Editing a nanobody against a Sel1 repeat family protein

The target is a Sel1 repeat family protein: MARFEMHEAGFGTMGTMAQADMFVELGMMYATGRDCEVDQIAAHKWFNIAAIKGSARAAELRSEISASMSKTDLARALREAREWMTMH

The starting nanobody, numbered sequentially rather than by an antibody scheme: DVQLVESGGGLVQAGGSLRLSCAASGFTFSDYLMYWGRQAPGKGREWVSGIGYRGIIIYYADSVKGRFTISRDNAKNTLYLQMNNLKPEDTALYYCARLEGSRTSNAYWGQGTQVTVSS

In silico complex, binder last:
């Protein structure tokens, strides 16, 4: 949670059409390790949230990152996305 | 056992090109996101590029966008990095990597291949 605070704090100031793009960018940051350690669980979470909010690109990215993840890690990513969505 | 062997490095003049290869064995290559990283003298490691198994996830560091192209050949278990318009600041040990798990504190990586760009 702490390592996401700066990015999450910025979400409330963005327009709705930019929000899905920001979630895709967060997912890509974690998938590639730009400015952070690579975290495929976090990447899947943010791609999934962006896809639910209507991003077709995010659905494709979600599908691709899923291929390299264990069933346990996928379940964790899905659970974390659900938890985030129920709070926001 | 996971093995990654980089090749194709060398000495090249600024503005030149090199193509790096990474031969993978010991795992199902086509299931994994693959990455190129580099480490310049006196600096920390940085990720340069990454590619998913279908090429939908593709990442380039800002410093290499438009100059480097990542690709893979899943039938040959080989990862590539085409490097064009090379600059002296691209001088580094280049290595390919596969993550050990979904959250990385560890990756499998090779010995690397040296790229030296002279001005």
């Amino acid at each position: 949670m702490a390592r996401f605070e700066m990015h999450e704090a910025g979400f409330g100031t963005m327009g709705t059409m930019a929000q899905a793009d920001m979630f895709v960018e967060l997912g890509m940051m974690y998938a590639t390790g730009r400015d952070c350690e690579v975290d495929q669980i976090a990447a899947h979470k943010w791609f999934n949230i962006a896809a639910i909010k209507g991003s077709a690109r995010a659905a494709e990215l979600r599908s691709e990152i899923s291929a390299s993840m264990s069933k346990t890690d996928l379940a964790r990513a899905l659970r974390e996305a659900r938890e985030w969505m129920t709070m926001h | 056992d996971v093995q990654l062997v980089e090749s194709g490095g060398g000495l090249v003049q600024a503005g030149g090109s090199l193509r790096l290869s990474c031969a993978a064995s010991g795992f199902t290559f086509s299931d994994y996101l693959m990455y190129w990283g580099r480490q310049a003298p006196g600096k920390g490691r940085e990720w340069v590029s990454g590619i998913g198994y279908r090429g939908i996830i593709i990442y380039y560091a800002d410093s290499v966008k438009g100059r480097f192209t990542i690709s893979r050949d899943n039938a040959k278990n080989t990862l590539y990095l085409q490097m064009n318009n090379l600059k002296p600041e691209d001088t580094a040990l280049y290595y390919c990597a596969r993550l050990e798990g979904s959250r990385t504190s560890n990756a499998y990586w090779g010995q690397g291949t040296q790229v030296t760009v002279s001005s």

Every structure and outcome here is a computed prediction, and none has been checked by experiment.

The first mutant is L33M/Y53S. In CDR1, L33 only grazes the target, while Y53 in CDR2 rests against target E64 and A67. With both edits installed, the nanobody is predicted to be a superior binder, and it becomes the incumbent. M33 gains a backbone hydrogen bond to target S68, and S53 keeps only light contact. Either the new bond or shedding the bulky ring could be responsible.

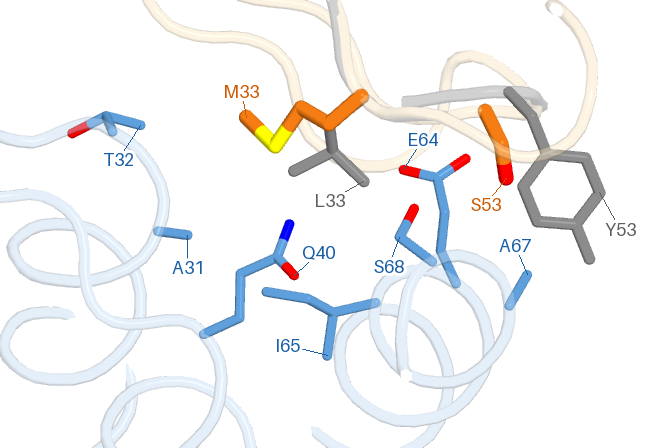
L33M/Y53S near target E64, A67 and S68, with old side chains gray, new ones orange and target residues blue. Throughout, dashed lines are the polar contacts of just the one model drawn; the text follows the consensus of the predictions, so the two can differ.

S53R/T104S replaces that serine along with T104 in CDR3, which now just brushes target V38. Honestly, this mutant looks like an improvement in the model, and both edits carry forward. R53 lies against target E64 and A67 and hydrogen bonds to the backbones of S63 and E64. S104 makes two hydrogen bonds to the backbone of target V38, and binder R54 gains a salt bridge to target E64. Both loops seem better anchored, so the credit cannot be divided.

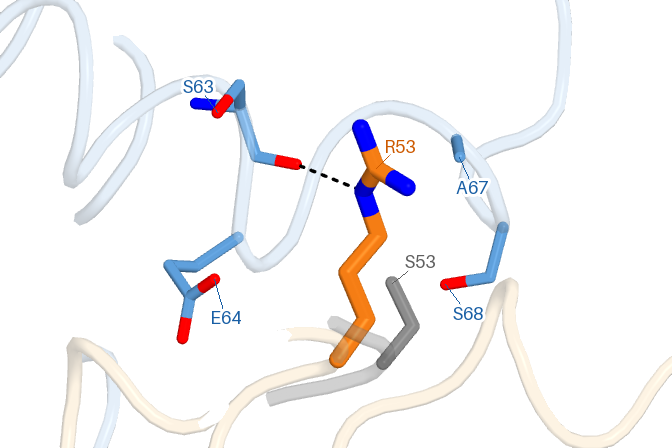
S53R beside target S63, E64 and A67.

S102I changes a CDR3 serine that pairs backbones with target Q40, touches I41 and hydrogen bonds to D73. Predicted affinity is far lower than the incumbent's, and no reliable pose emerges. Isoleucine's side chain cannot donate a hydrogen bond to the aspartate, and its branching may crowd the site.

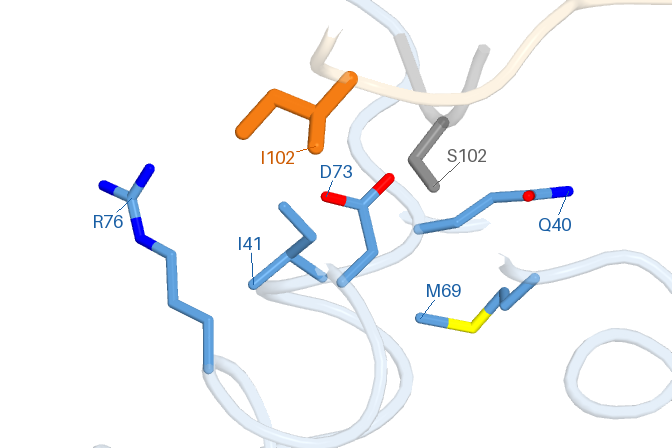
S102I overlaid on the incumbent's pose, near target Q40, I41 and D73.

R53F/R54L swaps out two arginines that both engage target S63 and E64. The modelled hold on the target loosens sharply, leaving no trustworthy arrangement to inspect. Trading two positive charges for hydrophobic groups probably suits this acidic stretch of helix poorly.

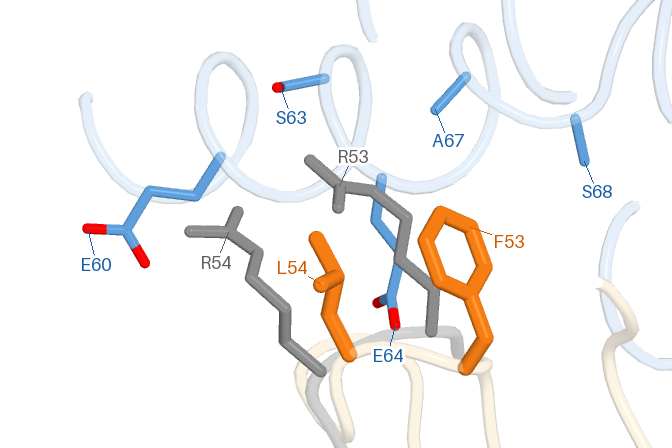
R53F/R54L near target E60, S63 and E64.

I58T/S102Y alters I58, which has no consistent target contact, and the serine that bonds to target D73. With these installed, the nanobody is expected to be a far inferior binder, and its placement is uncertain. Given S102I, a large residue at 102 is the likelier culprit, though I58T is not tested alone.

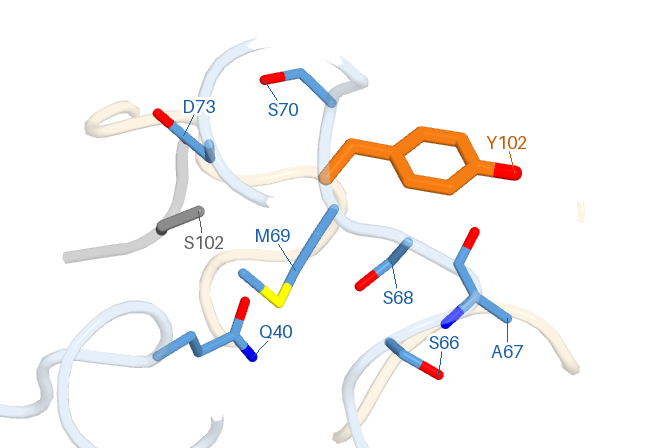
S102Y overlaid on the incumbent's pose, near target Q40, M69 and D73.

In M33I/L99N, the outgoing methionine touches target T32, and the outgoing CDR3 leucine touches target Q40. Honestly, the prediction looks like a big step backward, with no convincing docked structure. Branching near the backbone at 33 may fit badly, or the polar asparagine may remove useful hydrophobic packing.

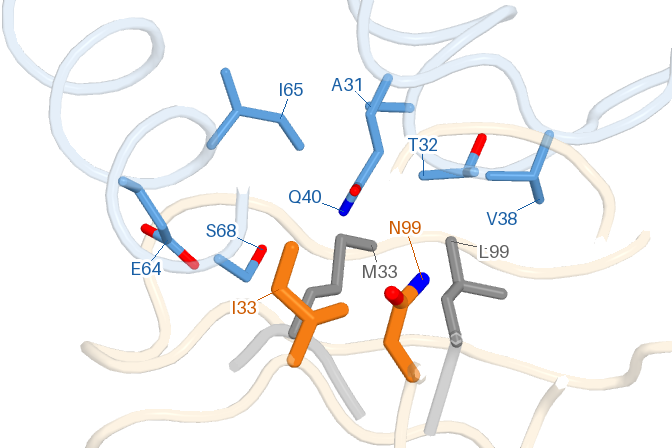
M33I/L99N near target T32, V38 and Q40.

Y32E/G55H replaces a CDR1 tyrosine resting on target S68 and a CDR2 glycine whose backbone bonds to target E64. Computed affinity comes out lower than the incumbent's. Both new residues merely skim those partners, and binder R54 loses its salt bridge. Histidine may distort a turn that favors glycine, while glutamate gives up the ring's packing surface.

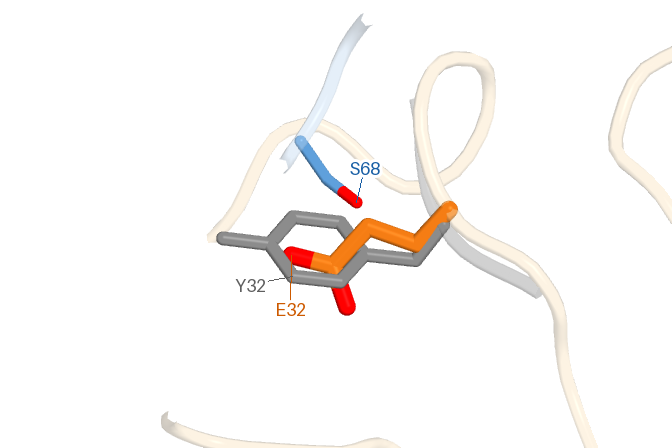
Y32E beside target S68.

D31H/R53Y edits two residues that lean on target A67, with R53 also bonding to target S63 and E64. The predicted hold loosens greatly. H31 adds backbone hydrogen bonds with target S68, and Y53 still covers E64 and A67, but the bond from position 53 to target S63 goes, as does binder R54's salt bridge. Weaker charge pairing around target E64 may outweigh the new contacts.

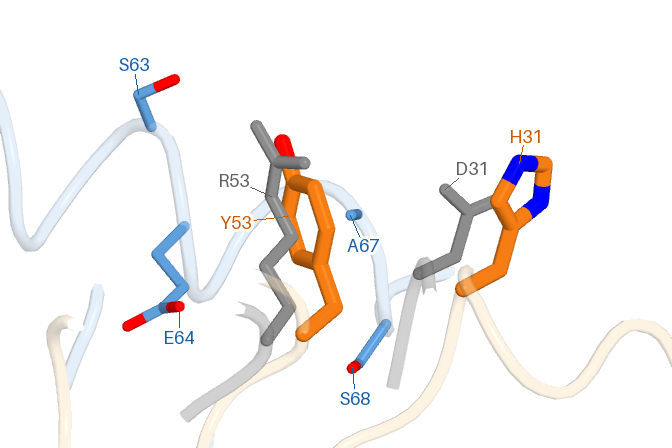
D31H/R53Y near target S63, E64, A67 and S68.

R53N/R54N puts short, neutral amides in place of the arginines on target S63 and E64. With this pair installed, the model gives an inferior binder. N53 hardly reaches the helix, N54 keeps only its backbone bond, and CDR1 loses contacts with target T32, A67 and S68. Polarity alone apparently cannot replace arginine's reach and charge.

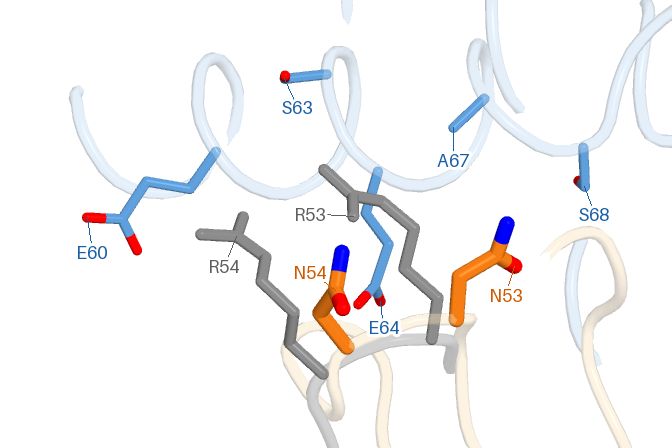
R53N/R54N near target S63, E64 and A67.

G101H adds a side chain to a CDR3 glycine that lightly contacts target Q40. Honestly, this looks like a major step backward in the prediction, and no dependable complex forms. The glycine's sparse contacts don't explain that; it may allow a close approach or a backbone shape that histidine cannot.

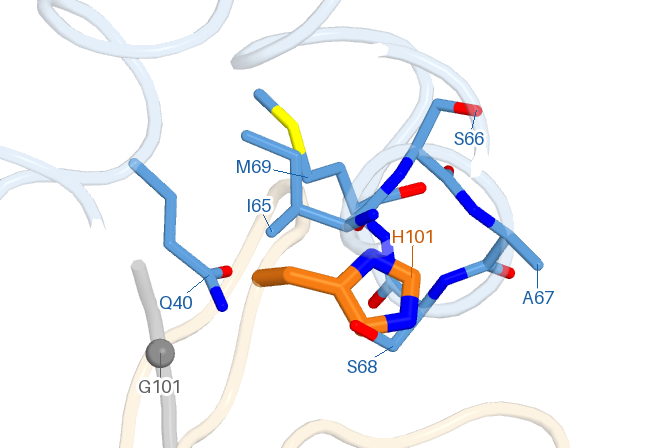
G101H overlaid on the incumbent's pose, near target Q40, S68 and M69.

I57L reshapes the CDR2 side chain seated among target M28, F47, L61 and E64. Predicted affinity is higher, and this mutant becomes the incumbent. L57 keeps the same partners and the backbone bond to E64. Elsewhere, binder M33 shifts from target T32 to I65, and binder L99 regains target V38. Moving the branch away from the backbone plausibly lets the nanobody settle better on this largely hydrophobic patch.

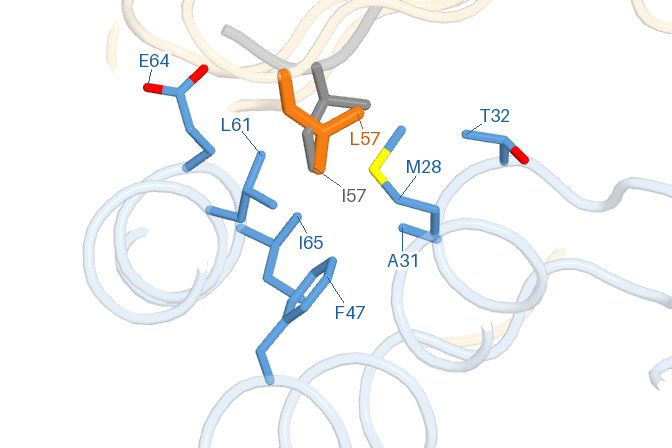
I57L among target M28, F47, L61 and E64.

R53H/S104T changes the arginine on target E64 and A67 and the serine bonded twice to target V38. The computed hold loosens a great deal. H53 retains both partners, but T104 keeps only the backbone pairing, and CDR1 loses its packing on target I65, A67 and S68. The lost charge or threonine's extra methyl could each disturb the fit.

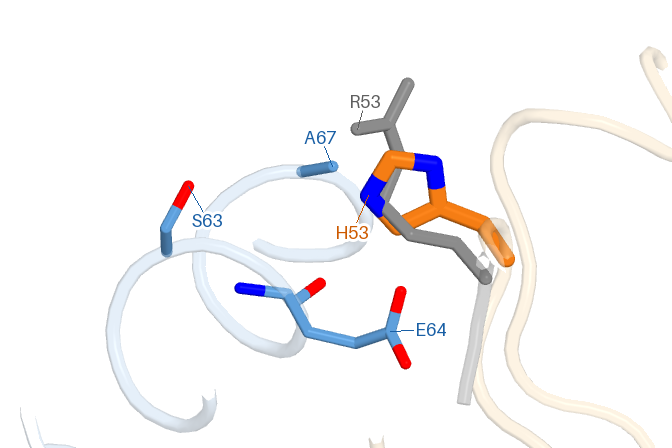
R53H beside target S63, E64 and A67.

R53K makes a single edit to that same arginine on target E64 and A67. With lysine installed, the nanobody is predicted to be an inferior binder. K53 still engages E64 but no longer touches A67. Since the charge is preserved, arginine's broad, flat guanidinium group probably contributes through shape too.

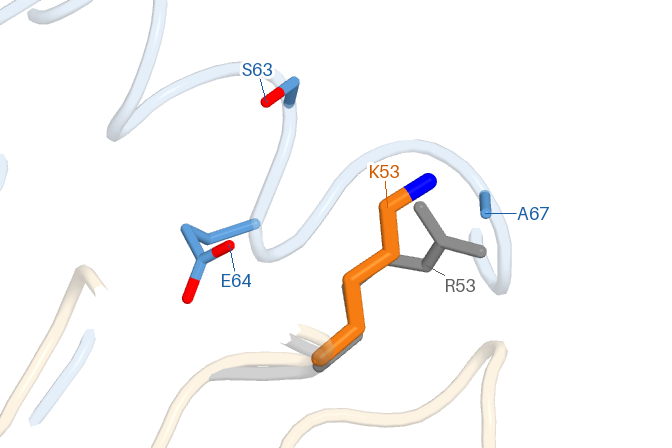
R53K beside target S63, E64 and A67.

L57I/S104P edits the leucine on target M28, F47 and L61, plus the serine bonded to target V38. Honestly, the modelled result looks like a large step backward. I57 keeps the same neighbors, while P104 touches V38 without either hydrogen bond. Proline has neither a backbone NH nor a hydroxyl, which likely compounds the cost of undoing I57L.

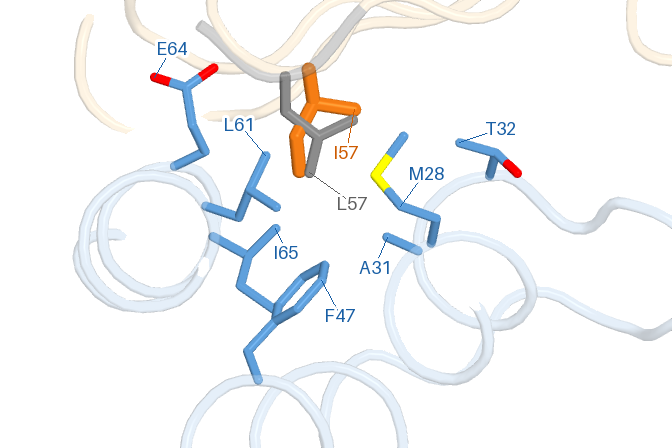
L57I among target M28, F47 and L61.

G55L/L57F enlarges both the glycine bonded to target E64 and the leucine in the hydrophobic patch. Expected affinity is far lower than the incumbent's, and the binding mode is unresolved. Phenylalanine may overfill the patch, or leucine at 55 may strain the turn, as suspected for histidine.

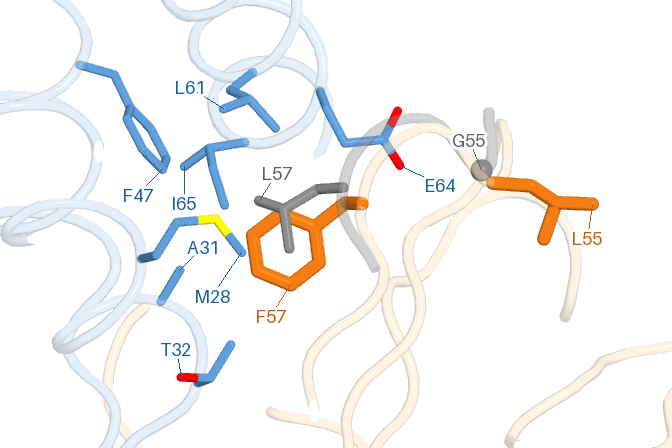
G55L/L57F near target M28, F47, L61 and E64.

G52F puts a ring on a CDR2 glycine that only grazes target E64. The predicted hold loosens drastically, and the nanobody finds no well-defined position. There is probably no room for so much bulk between the loop and the target.

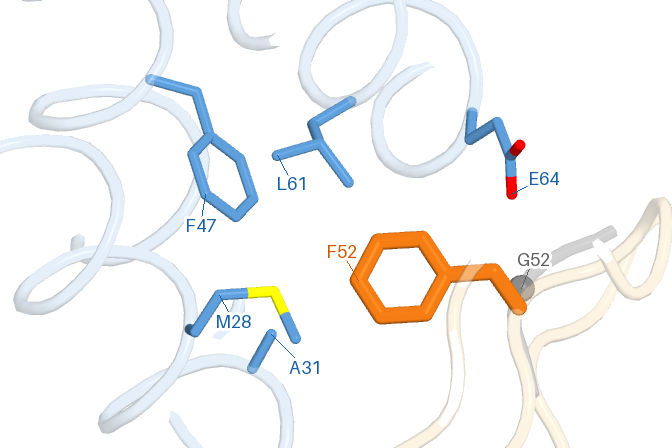
G52F near target M28, A31, L61 and E64.

The best design overall carries L33M/Y53R/I57L/T104S and is predicted, with a confidently modelled interface, to bind far better than the start: DVQLVESGGGLVQAGGSLRLSCAASGFTFSDYMMYWGRQAPGKGREWVSGIGRRGILIYYADSVKGRFTISRDNAKNTLYLQMNNLKPEDTALYYCARLEGSRSSNAYWGQGTQVTVSS

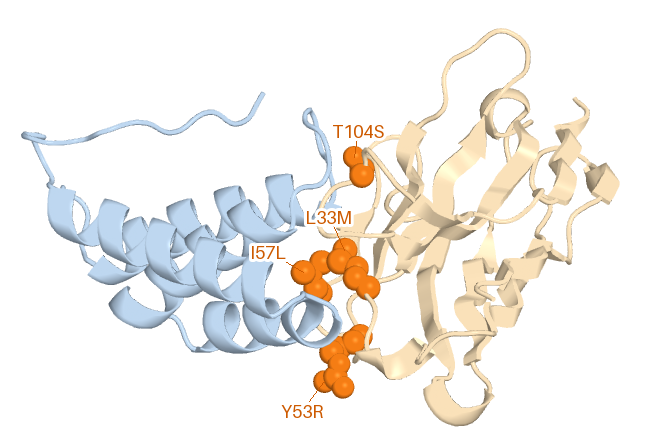
The whole final complex, with the target pale blue, the binder pale orange and side chains changed from the start as orange spheres.

The predictions favor a binder that wraps the backbone of CDR2 residues 53 to 57 around target E64. Arginine is preferred at 53, even over lysine, and R54 is worth keeping beside this acidic helix, though it is never edited alone. At 57, leucine suits target M28, F47 and L61 better than isoleucine does. CDR3 supplies a second anchor through small hydrogen bond donors, S102 to target D73 and S104 to the backbone of target V38, with R103 pairing with target D39. Binder Y32, M33 and L99 add packing, although their individual value is not isolated.

The predictions argue against bulk at binder G52, G101 and S102. Paired edits also caution against replacing G55, removing both CDR2 arginines, or placing phenylalanine at 57 or proline at 104. Even a glycine that scarcely touches this target may need to stay small.